Antibody Fv designs against ribosomal protein uL23

The target is the bacterial large ribosomal subunit protein uL23: MYYVIKRPLITEKNSILAEKGVYVFEVDKDASKDEIKKAVEKYFRVKVANVNTANCRGRSKRTRFGVSKPVAWKKALVRLNKGEKISLFEGA

The starting Fv, with VH and VL each numbered sequentially: VH: QVQLVQSGAEVKKPGASVKVSCKASGYPFRLFYINWVRQATGQGLEWMGWINIANGKTGYAQKFQGRVTMTRNTSISTAYMELSSLRSEDTAVYYCARTVLTLGSAFADYWGQGTTVTVSS VL: QSVLTQPPSVSAAPGQKVTISCSGSSSLIGKYYVSWYQQLPGTAPKLLIYDDNKRASGIPDRFSGSKSGTSATLGITGLQTGDEADYYCGTLDKSRNNALVFGGGTKLTVL

Here is the predicted structure of the unmutated complex.
């Protein structure tokens, strides 16, 4: 199944960003900023102020047929309106 | 087309355990909590606990602390609730529900069909 | 014993309006958003209203929610016999480990 937002990216660096209202997700490689904004607002019932994206290169894997090509992926940095919060990124 | 499909009805004896599964489809599973809620015949909804699918953290109602374990397997989009040391009072329909939790809000927007658990001797 | 109080039952004739109340403390309903659920006989609950007054997808506009102080209200207009169900309010309780707590439920009869 195709999804614009795939999963949250929870790391120490990204947890610091979440404290500042910025939430980082893995998103579909072909997703637009507007699609990402709409999906986050739909899923989390929050208002999004801004979306930035970055293209990322995945790791190559060794298989029985040789080394696989690196899988490109995209991340999104999603800033929420002041006073909004997504609890998924917290320990509770 | 969001679906939560639960495992089938269970009949258990007192002292046994039950593990109910909840298979999710039609949405990115890792973006949501799953809450478990039960309902005895003719009674209201009773919250049991939640699991944060992203990180596997849980929160349980005090009544069930020590008897309930909630887990998930993200590779097959399935959440589980295990209740041990069963008593006749645990006879109920057990629901899983997809839940959005924000700073000021918690609500369950899609529910599984329910799993009847009957505890009798 | 629910921390959210609902009347045990309400009734009204087809085509009429009914309201269902849900009251709680200022530290619950006074602070956190309310959601409403419909449970038809023999079925799982279904979300009607979230965040006090927002309708879930596919819910007709004859269902409405509001909140004043520590009391929330579900309104249903144009009552139909298919609206006979149990109705539950729910809210966030941060003091109980971010619980989704429910009211005791209200049985709606359409006469």
């Amino acid at each position: 199944m195709y999804y614009v937002i795939k999963r949250p990216l929870i790391t120490e660096k990204n947890s610091i960003l979440a404290e500042k209202g910025v939430y980082v997700f893995e998103v579909d490689k072909d997703a637009s900023k507007d699609e990402i904004k709409k999906a986050v607002e739909k899923y989390f019932r929050v208002k999004v102020a801004n979306v930035n994206t970055a293209n990322c290169r995945g790791r190559s894997k060794r298989t029985r047929f040789g080394v696989s090509k690196p899988v490109a992926w995209k991340k999104a940095l999603v800033r929420l309106n002041k006073g909004e919060k997504i609890s998924l990124f917290e320990g509770a | 087309q969001v679906q939560l499909v639960q495992s089938g009805a269970e009949v258990k004896k007192p002292g046994a355990s039950v593990k109910v599964s909840c298979k999710a489809s039609g949405y990115p599973f890792r973006l949501f909590y799953i809450n478990w809620v039960r309902q005895a015949t003719g009674q209201g909804l009773e919250w049991m606990g939640w699991i944060n699918i992203a990180n596997g953290k849980t929160g349980y109602a005090q009544k069930f602390q020590g008897r309930v374990t909630m887990t998930r397997n993200t590779s097959i989009s399935t959440a589980y609730m295990e209740l041990s040391s069963l008593r006749s009072e645990d006879t109920a329909v057990y629901y899983c529900a997809r839940t959005v939790l924000t700073l000021g809000s918690a609500f369950a927007d899609y529910w599984g069909q329910g799993t009847t658990v009957t505890v009798s001797s | 014993q629910s921390v959210l109080t609902q009347p045990p039952s309400v009734s009204a004739a087809p085509g009429q309006k009914v309201t269902i109340s849900c009251s709680g403390s200022s530290s619950l309903i006074g602070k956190y958003y309310v959601s409403w659920y419909q449970q038809l006989p023999g079925t799982a609950p279904k979300l009607l209203i979230y965040d006090d007054n927002k309708r879930a997808s596919g819910i007709p506009d004859r269902f409405s929610g509001s909140k004043s102080g520590t009391s929330a209200t579900l309104g249903i207009t144009g009552l139909q016999t298919g609206d006979e169900a149990d109705y539950y309010c729910g809210t966030l309780d941060k003091s109980r480990n971010n619980a989704l707590v429910f009211g005791g439920g209200t049985k709606l009869t359409v006469l």

Nothing here is measured in a lab: all structures are predicted, and each outcome reflects how a model rates the interface.

The first design makes one edit, VH R30→E, in CDR-H1. The arginine lies against target R7, putting two positive charges side by side. The modelled interface improves, and this design becomes the parent. The glutamate still rests on R7, so relief of charge repulsion is the likely reason. The gain comes even though VH V100 loses contact with target F44 and VH D109 loses its salt bridge to target R45.

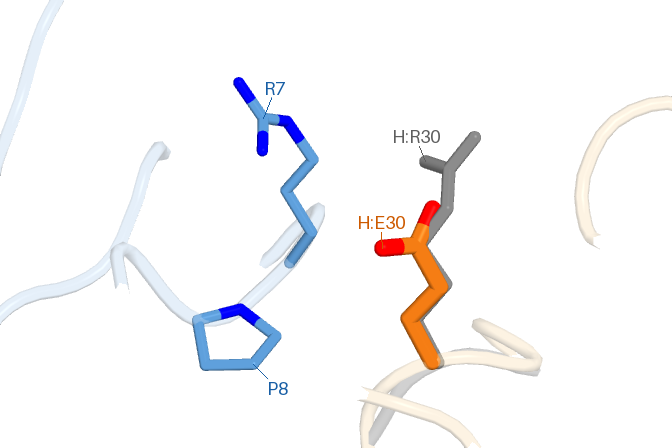
VH R30→E beside target R7 and P8, with the old side chain in gray, the new one in orange and target residues in blue. These views use one predicted model apiece and draw its polar contacts as dashes; the discussion ignores those that don't recur across predictions.

The next design combines VH W50→Y and N55→K in CDR-H2 with L101→N and L103→G in CDR-H3. W50 contacts target A92, N55 grazes target L88, E90 and G91, and the leucines lie against target S87 and K85, respectively. The set is expected to help, and all four edits carry forward. VH K55 reaches target I10 and hydrogen bonds to the E90 backbone, while VH N101 pairs backbone to backbone with target S87. VH Y50 and G103 make only glancing contact, and V100 and D109 regain their partners. The added hydrogen bonds may outweigh the lost packing, but no edit can be credited alone.

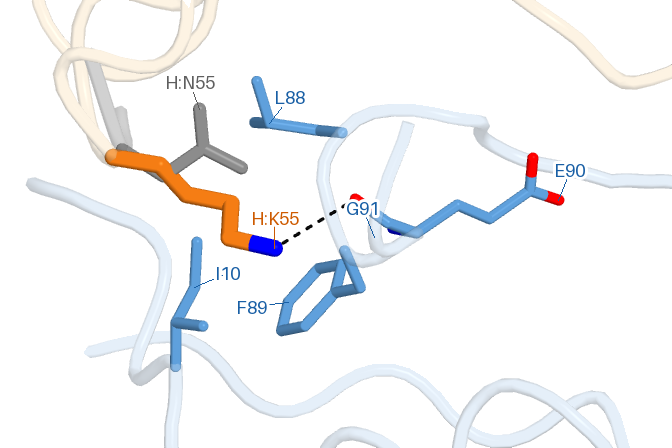
VH N55→K with target I10 and L88 through G91.

On this new parent come VH K55→L, N101→R, G103→N and F107→Y. The first three positions hold the contacts just described, and F107 leans on target R45. The modelled interface is essentially unchanged, so the parent stays. VH L55 keeps target I10 but drops the bond to E90, VH R101 retains a backbone bond to target S87, and VH N103 finds no stable partner. VH Y107 and VL Y50 hydrogen bond to target R45, perhaps offsetting losses that include the bond from VH T102 to target S87.

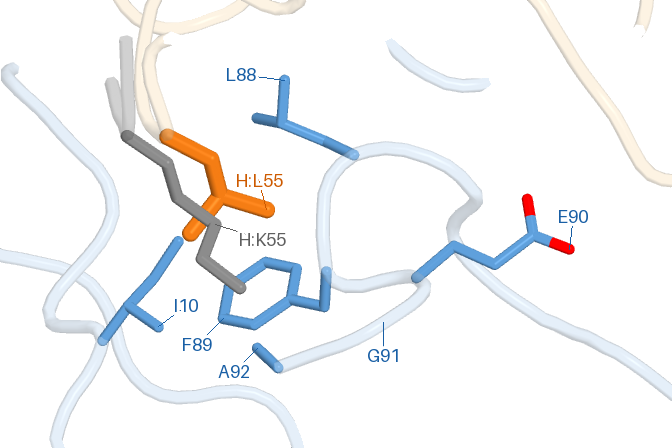
VH K55→L with target I10 and L88 through A92.

Another design tries VH F32→M, Y50→F, G103→A and D109→L. In the parent, F32 sits against target Y43 and D109 pairs with target R45, while Y50 and G103 only brush the surface. The modelled interface deteriorates sharply. VH M32 leaves target Y43, VH L109 cannot form a salt bridge, and the parent's salt bridge from VH E30 to target R7 also disappears. These losses probably outweigh new packing such as that of VH F50 on target A92.

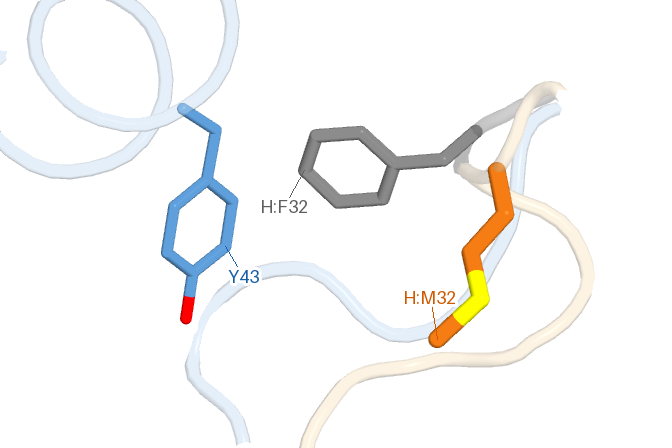
VH F32→M beside target Y43.

VH Y27→W, A54→F, T102→I and D109→Y are tested together. The backbones of Y27 and T102 hydrogen bond to target Y3 and S87, respectively, A54 touches target P8, and D109 pairs with target R45. These edits are expected to hurt badly. The Fv can no longer be placed reliably on the target, so new contacts cannot be read. Extra bulk at closely fitted sites is one possible cause.

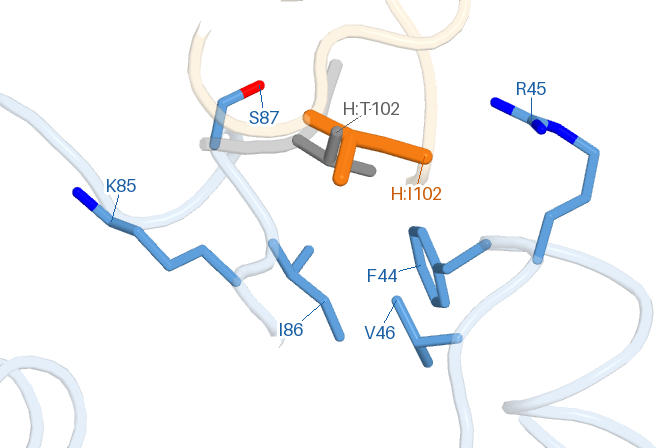
VH T102→I among target F44 through V46 and K85 through S87.

The following design carries VH L31→E, F32→I, T102→F and G103→Y. L31 nestles among target I5, R7, F25, Y43 and F44, with F32 also on Y43; T102 bonds to target S87, and G103 skims target K85 and S87. The modelled interface deteriorates severely, and no dependable binding mode emerges. Burying a charge in the largely hydrophobic pocket around VH 31 would plausibly be costly, though the other edits may contribute.

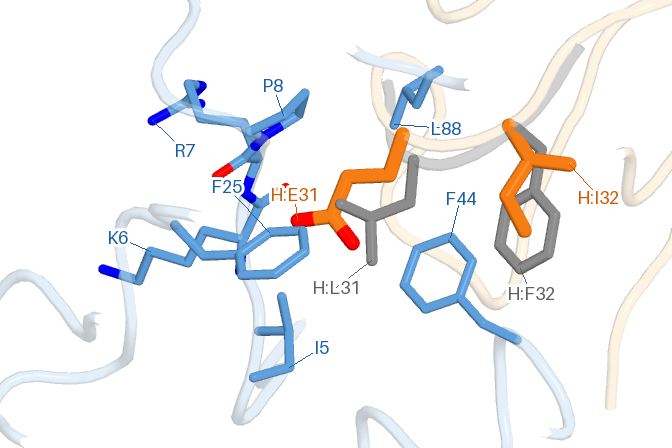
VH L31→E and F32→I overlaid on the parent's pose, near target I5, R7, F25 and F44.

Edits to both chains come next: VH Y27→N and F32→N, with VL Y50→R and N98→S. The old residues meet target Y3, Y43, R45 and, faintly, A92, in that order. The combination is expected to hurt. Both new asparagines hydrogen bond to target Y43, but VH P28 loses its packing there, VH L31 loses target F44, and the VH E30 salt bridge breaks. VL R50 also puts a positive charge beside target R45. Repulsion and poorer hydrophobic packing seem to cost more than the hydrogen bonds return.

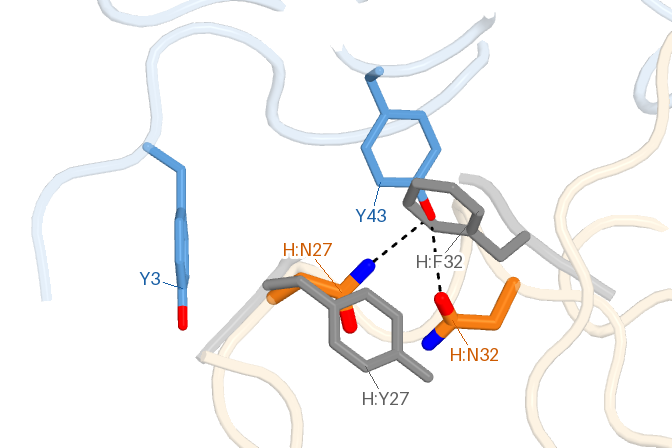
VH Y27→N and F32→N with target Y3 and Y43.

VH G104→D changes a CDR-H3 residue that has no lasting contact with the target. It is expected to make little difference and is not kept. The aspartate finds no partner either. Around it, VH T102, G103 and S105 gain hydrogen bonds while V100 and N101 lose contacts, which suggests a roughly even trade within the loop.

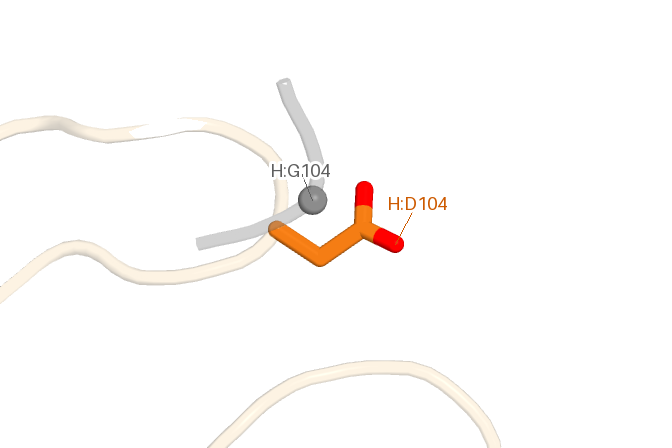
VH G104→D, with no target residue near enough to be drawn.

The next set is VH L31→Y, F32→W, N52→S and V100→L. L31 occupies its pocket, F32 and V100 rest on target Y43 and F44, and N52 hydrogen bonds to the backbone of target L88. A large deterioration of the modelled interface follows, leaving the position of the Fv uncertain. Enlarging three side chains around the same two target aromatics may overcrowd them, and serine may be too short to replace the asparagine.

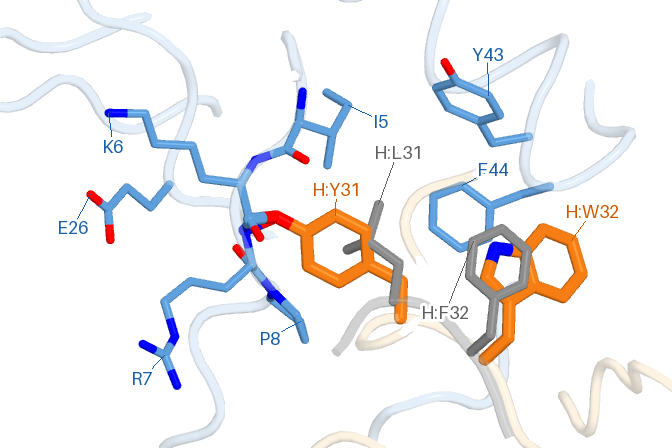
VH L31→Y and F32→W near target I5, R7, Y43 and F44.

Another design brings together VH G26→L, P28→M, E30→Y and N52→I. G26 grazes target Y3, P28 fits against target Y3, I5 and Y43, E30 pairs with target R7, and N52 bonds to target L88. This is expected to hurt greatly. The prediction settles on no trustworthy arrangement, so contacts offer no explanation. Replacing both a glycine and a proline could reshape CDR-H1, and tyrosine lacks the charge that complements target R7.

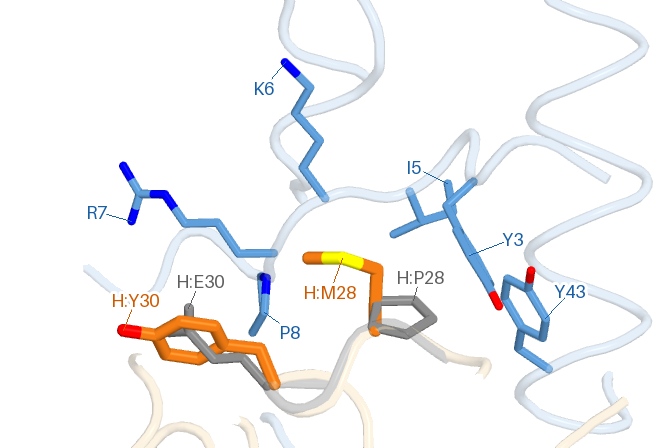
VH P28→M and E30→Y near target Y3, I5, R7 and Y43.

VH P28→T, N101→L and G103→I are joined by VL N98→A. The proline contacts target Y3, I5 and Y43, N101 bonds to the backbone of target S87, and the other two make marginal contact. The modelled interface deteriorates markedly. VH T28 now bonds to the backbone of target I5 and touches K6, while VH L101 and I103 lie on target S87 and K85; VL A98 has no stable contact. VH E30 and L31 both lose target R7, so a shifted CDR-H1 is a plausible cause.

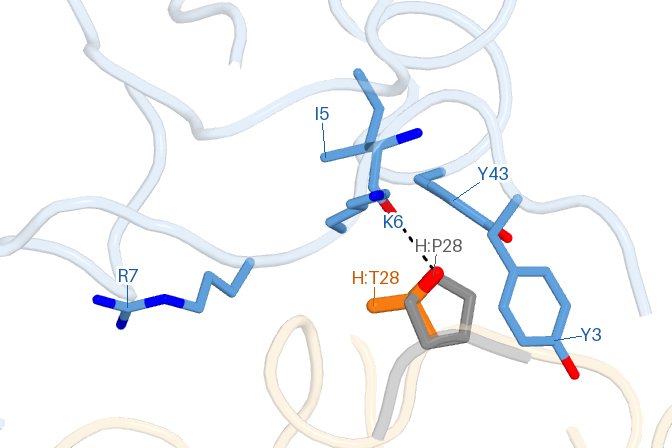
VH P28→T with target Y3, I5, K6, R7 and Y43.

The design after that contains VH P28→W, K55→F, V100→N and T102→Y. Besides the proline's site, this alters the residues facing target I10 and E90, F44, and S87, respectively. The edits are expected to hurt substantially, and the complex is too uncertain to assign contacts. Three new aromatic rings may simply not fit the parent's binding mode.

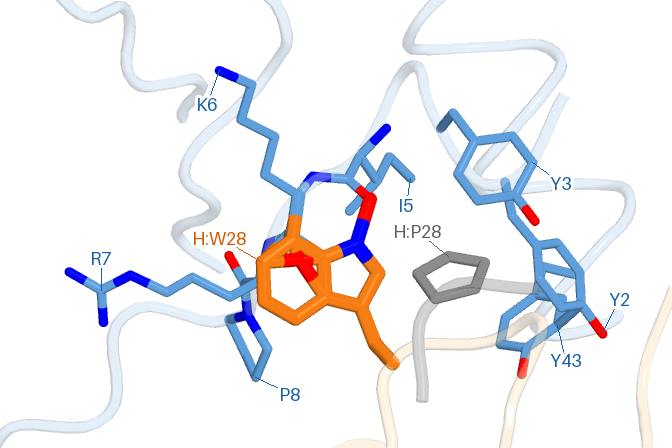
VH P28→W near target Y3, I5, R7 and Y43.

Next are VH Y27→F, E30→Q, Y50→V and G103→A. Y27 bonds through its backbone to target Y3, E30 forms the salt bridge to target R7, and Y50 and G103 hardly reach the target. The modelled interface holds about level, and the parent is retained. VH F27 keeps the backbone bond, which needs no hydroxyl, and VH Q30 still lies against target R7. VH V50 and A103 contribute little contact. The VH E30 and D109 salt bridges both go, while VL N98 gains a bond to the backbone of target A92. Avoiding repulsion at VH 30 may therefore matter more than pairing charges.

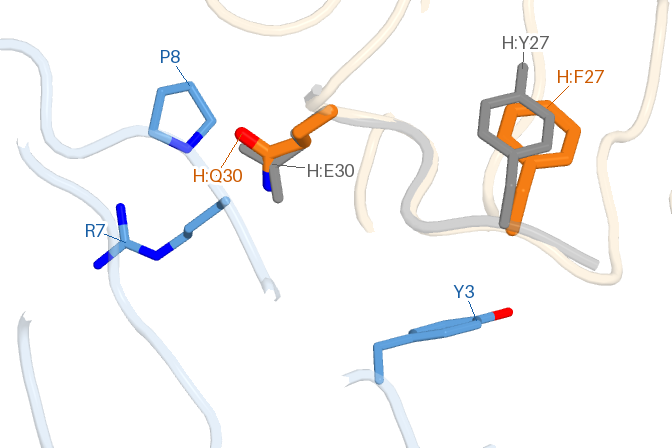
VH E30→Q and Y27→F with target Y3, R7 and P8.

VH K57→Q replaces a CDR-H2 lysine that lightly touches target G91 and A92. The expected effect is neutral, and the edit is not adopted. Glutamine just brushes A92, consistent with a peripheral position where charge matters little.

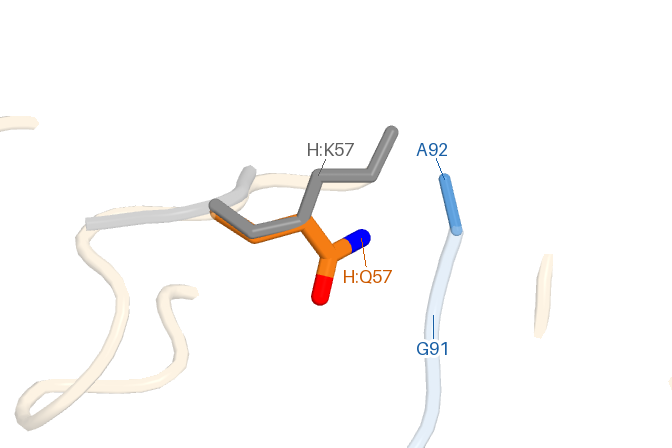
VH K57→Q beside target G91 and A92.

A further design pairs VH G26→F, P28→W and Y33→M with VL Y50→D. G26 and P28 lie by target Y3, Y33 bonds to the backbone of target S87 and contacts L88, and VL Y50 rests on target R45. The modelled interface deteriorates steeply, with no reliable placement of the Fv. An aspartate might suit R45 in principle, but any such benefit could be masked by large rings distorting CDR-H1.

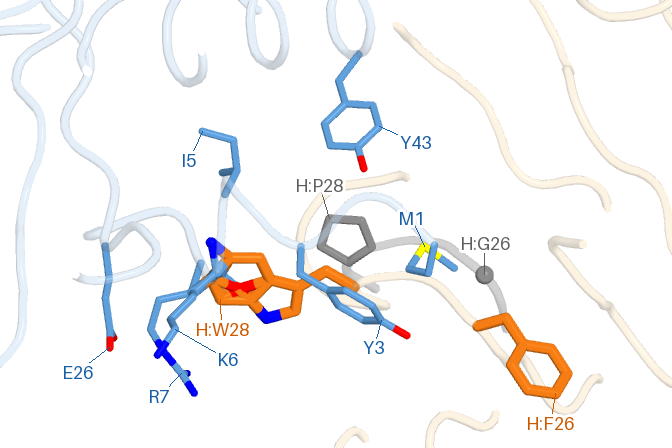
VH P28→W and G26→F near target M1, Y3, I5 and Y43.

VH L31→W is tried alone, at the leucine enclosed by target I5, R7, F25, Y43 and F44. It is expected to hurt severely. This one edit leaves the prediction without a convincing complex. Because tryptophan is also hydrophobic, size or shape is the likely problem: the pocket appears to accommodate a leucine but not an indole ring.

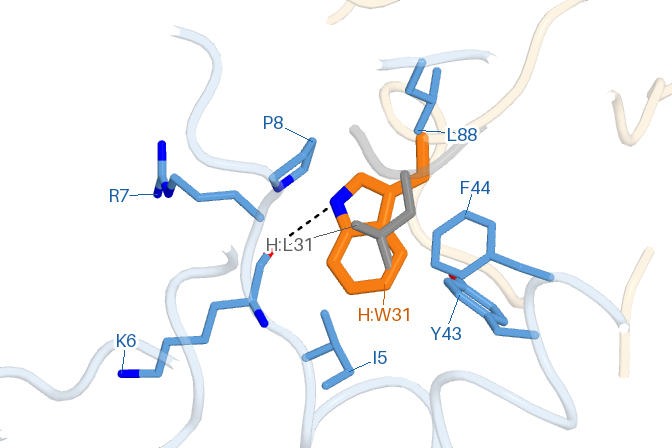
VH L31→W among target I5, R7, Y43, F44 and L88.

Another combination is VH P28→F, E30→W, Y33→T and F107→D. In the parent these residues contact target Y3, I5 and Y43; R7; S87 and L88; and R45, respectively. The modelled interface deteriorates heavily, and the new contacts cannot be established. Crowding by aromatics at VH 28 and 30 would fit the earlier designs, although neither edit is isolated.

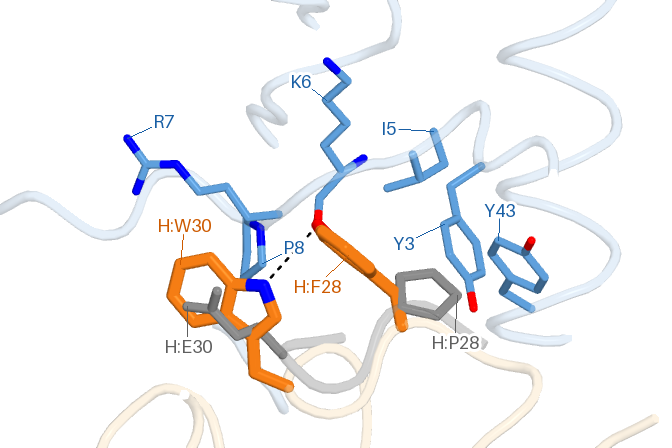
VH P28→F and E30→W near target Y3, I5, R7 and Y43.

VH Y33→F, A106→K and F107→V are combined with VL R96→P. Y33 bonds to the backbone of target S87 and touches L88, F107 leans on target R45, and the other two have no persistent contact. The modelled interface improves, and all four edits are kept. VH F33 gives up the hydrogen bond and lies against both S87 and L88 of the target. None of the other new residues makes a stable contact. The contacts do not clearly explain the gain, which could come from the ring's packing or from indirect changes in loop shape.

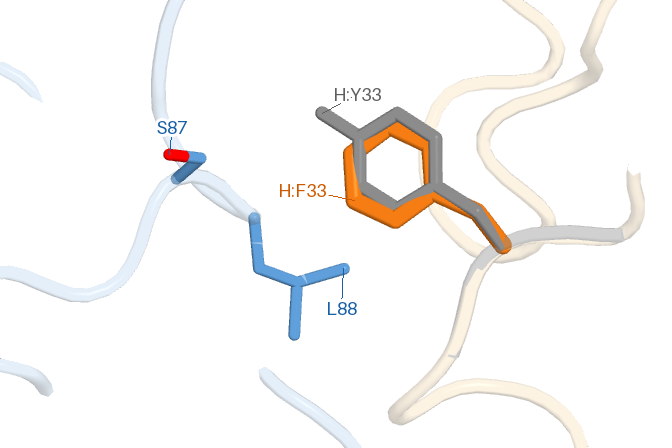
VH Y33→F beside target S87 and L88.

That design is the best overall, with a modelled interface greatly improved over the start. It carries VH R30→E, Y33→F, W50→Y, N55→K, L101→N, L103→G, A106→K and F107→V, plus VL R96→P.

Its sequence is: VH: QVQLVQSGAEVKKPGASVKVSCKASGYPFELFFINWVRQATGQGLEWMGYINIAKGKTGYAQKFQGRVTMTRNTSISTAYMELSSLRSEDTAVYYCARTVNTGGSKVADYWGQGTTVTVSS VL: QSVLTQPPSVSAAPGQKVTISCSGSSSLIGKYYVSWYQQLPGTAPKLLIYDDNKRASGIPDRFSGSKSGTSATLGITGLQTGDEADYYCGTLDKSPNNALVFGGGTKLTVL

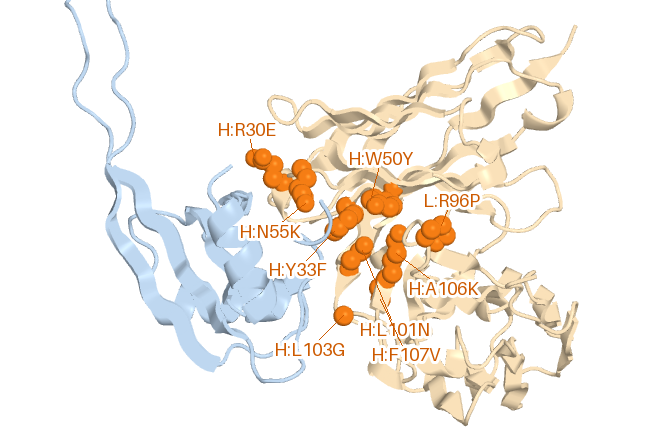
The whole final complex, with the target in pale blue, the Fv in pale orange and side chains that differ from the start as orange spheres.

The predictions favor a binder anchored by a compact CDR-H1. Leucine at VH 31 suits the pocket formed by target I5, R7, F25, Y43 and F44, and tryptophan there is enough to disrupt the modelled complex. VH 30, facing target R7, does better with glutamate than arginine, and glutamine appears tolerable. Proline at VH 28 and phenylalanine at VH 32 cover target Y43. Every design replacing either fares worse, though always alongside other edits.

A second patch follows target S87 through E90. Here the favored design places a phenyl ring at VH 33, uses VH N52 and K55 to hydrogen bond to the target backbone, and reaches target S87 through the backbones of VH N101 and T102. Nearby, VH V100 covers target F44, while VH D109 and VL Y50 meet target R45, although that salt bridge is sometimes lost without a net predicted penalty.

The predictions argue against added bulk at VH 31 and a positive charge at VH 30. With less certainty, because the edits come in groups, they also disfavor a charge at VH 31, large side chains at VH 26, 28, 30 and 102, and arginine at VL 50. VH 57 and 104 each accept a substitution with little predicted effect, making them reasonable places to vary.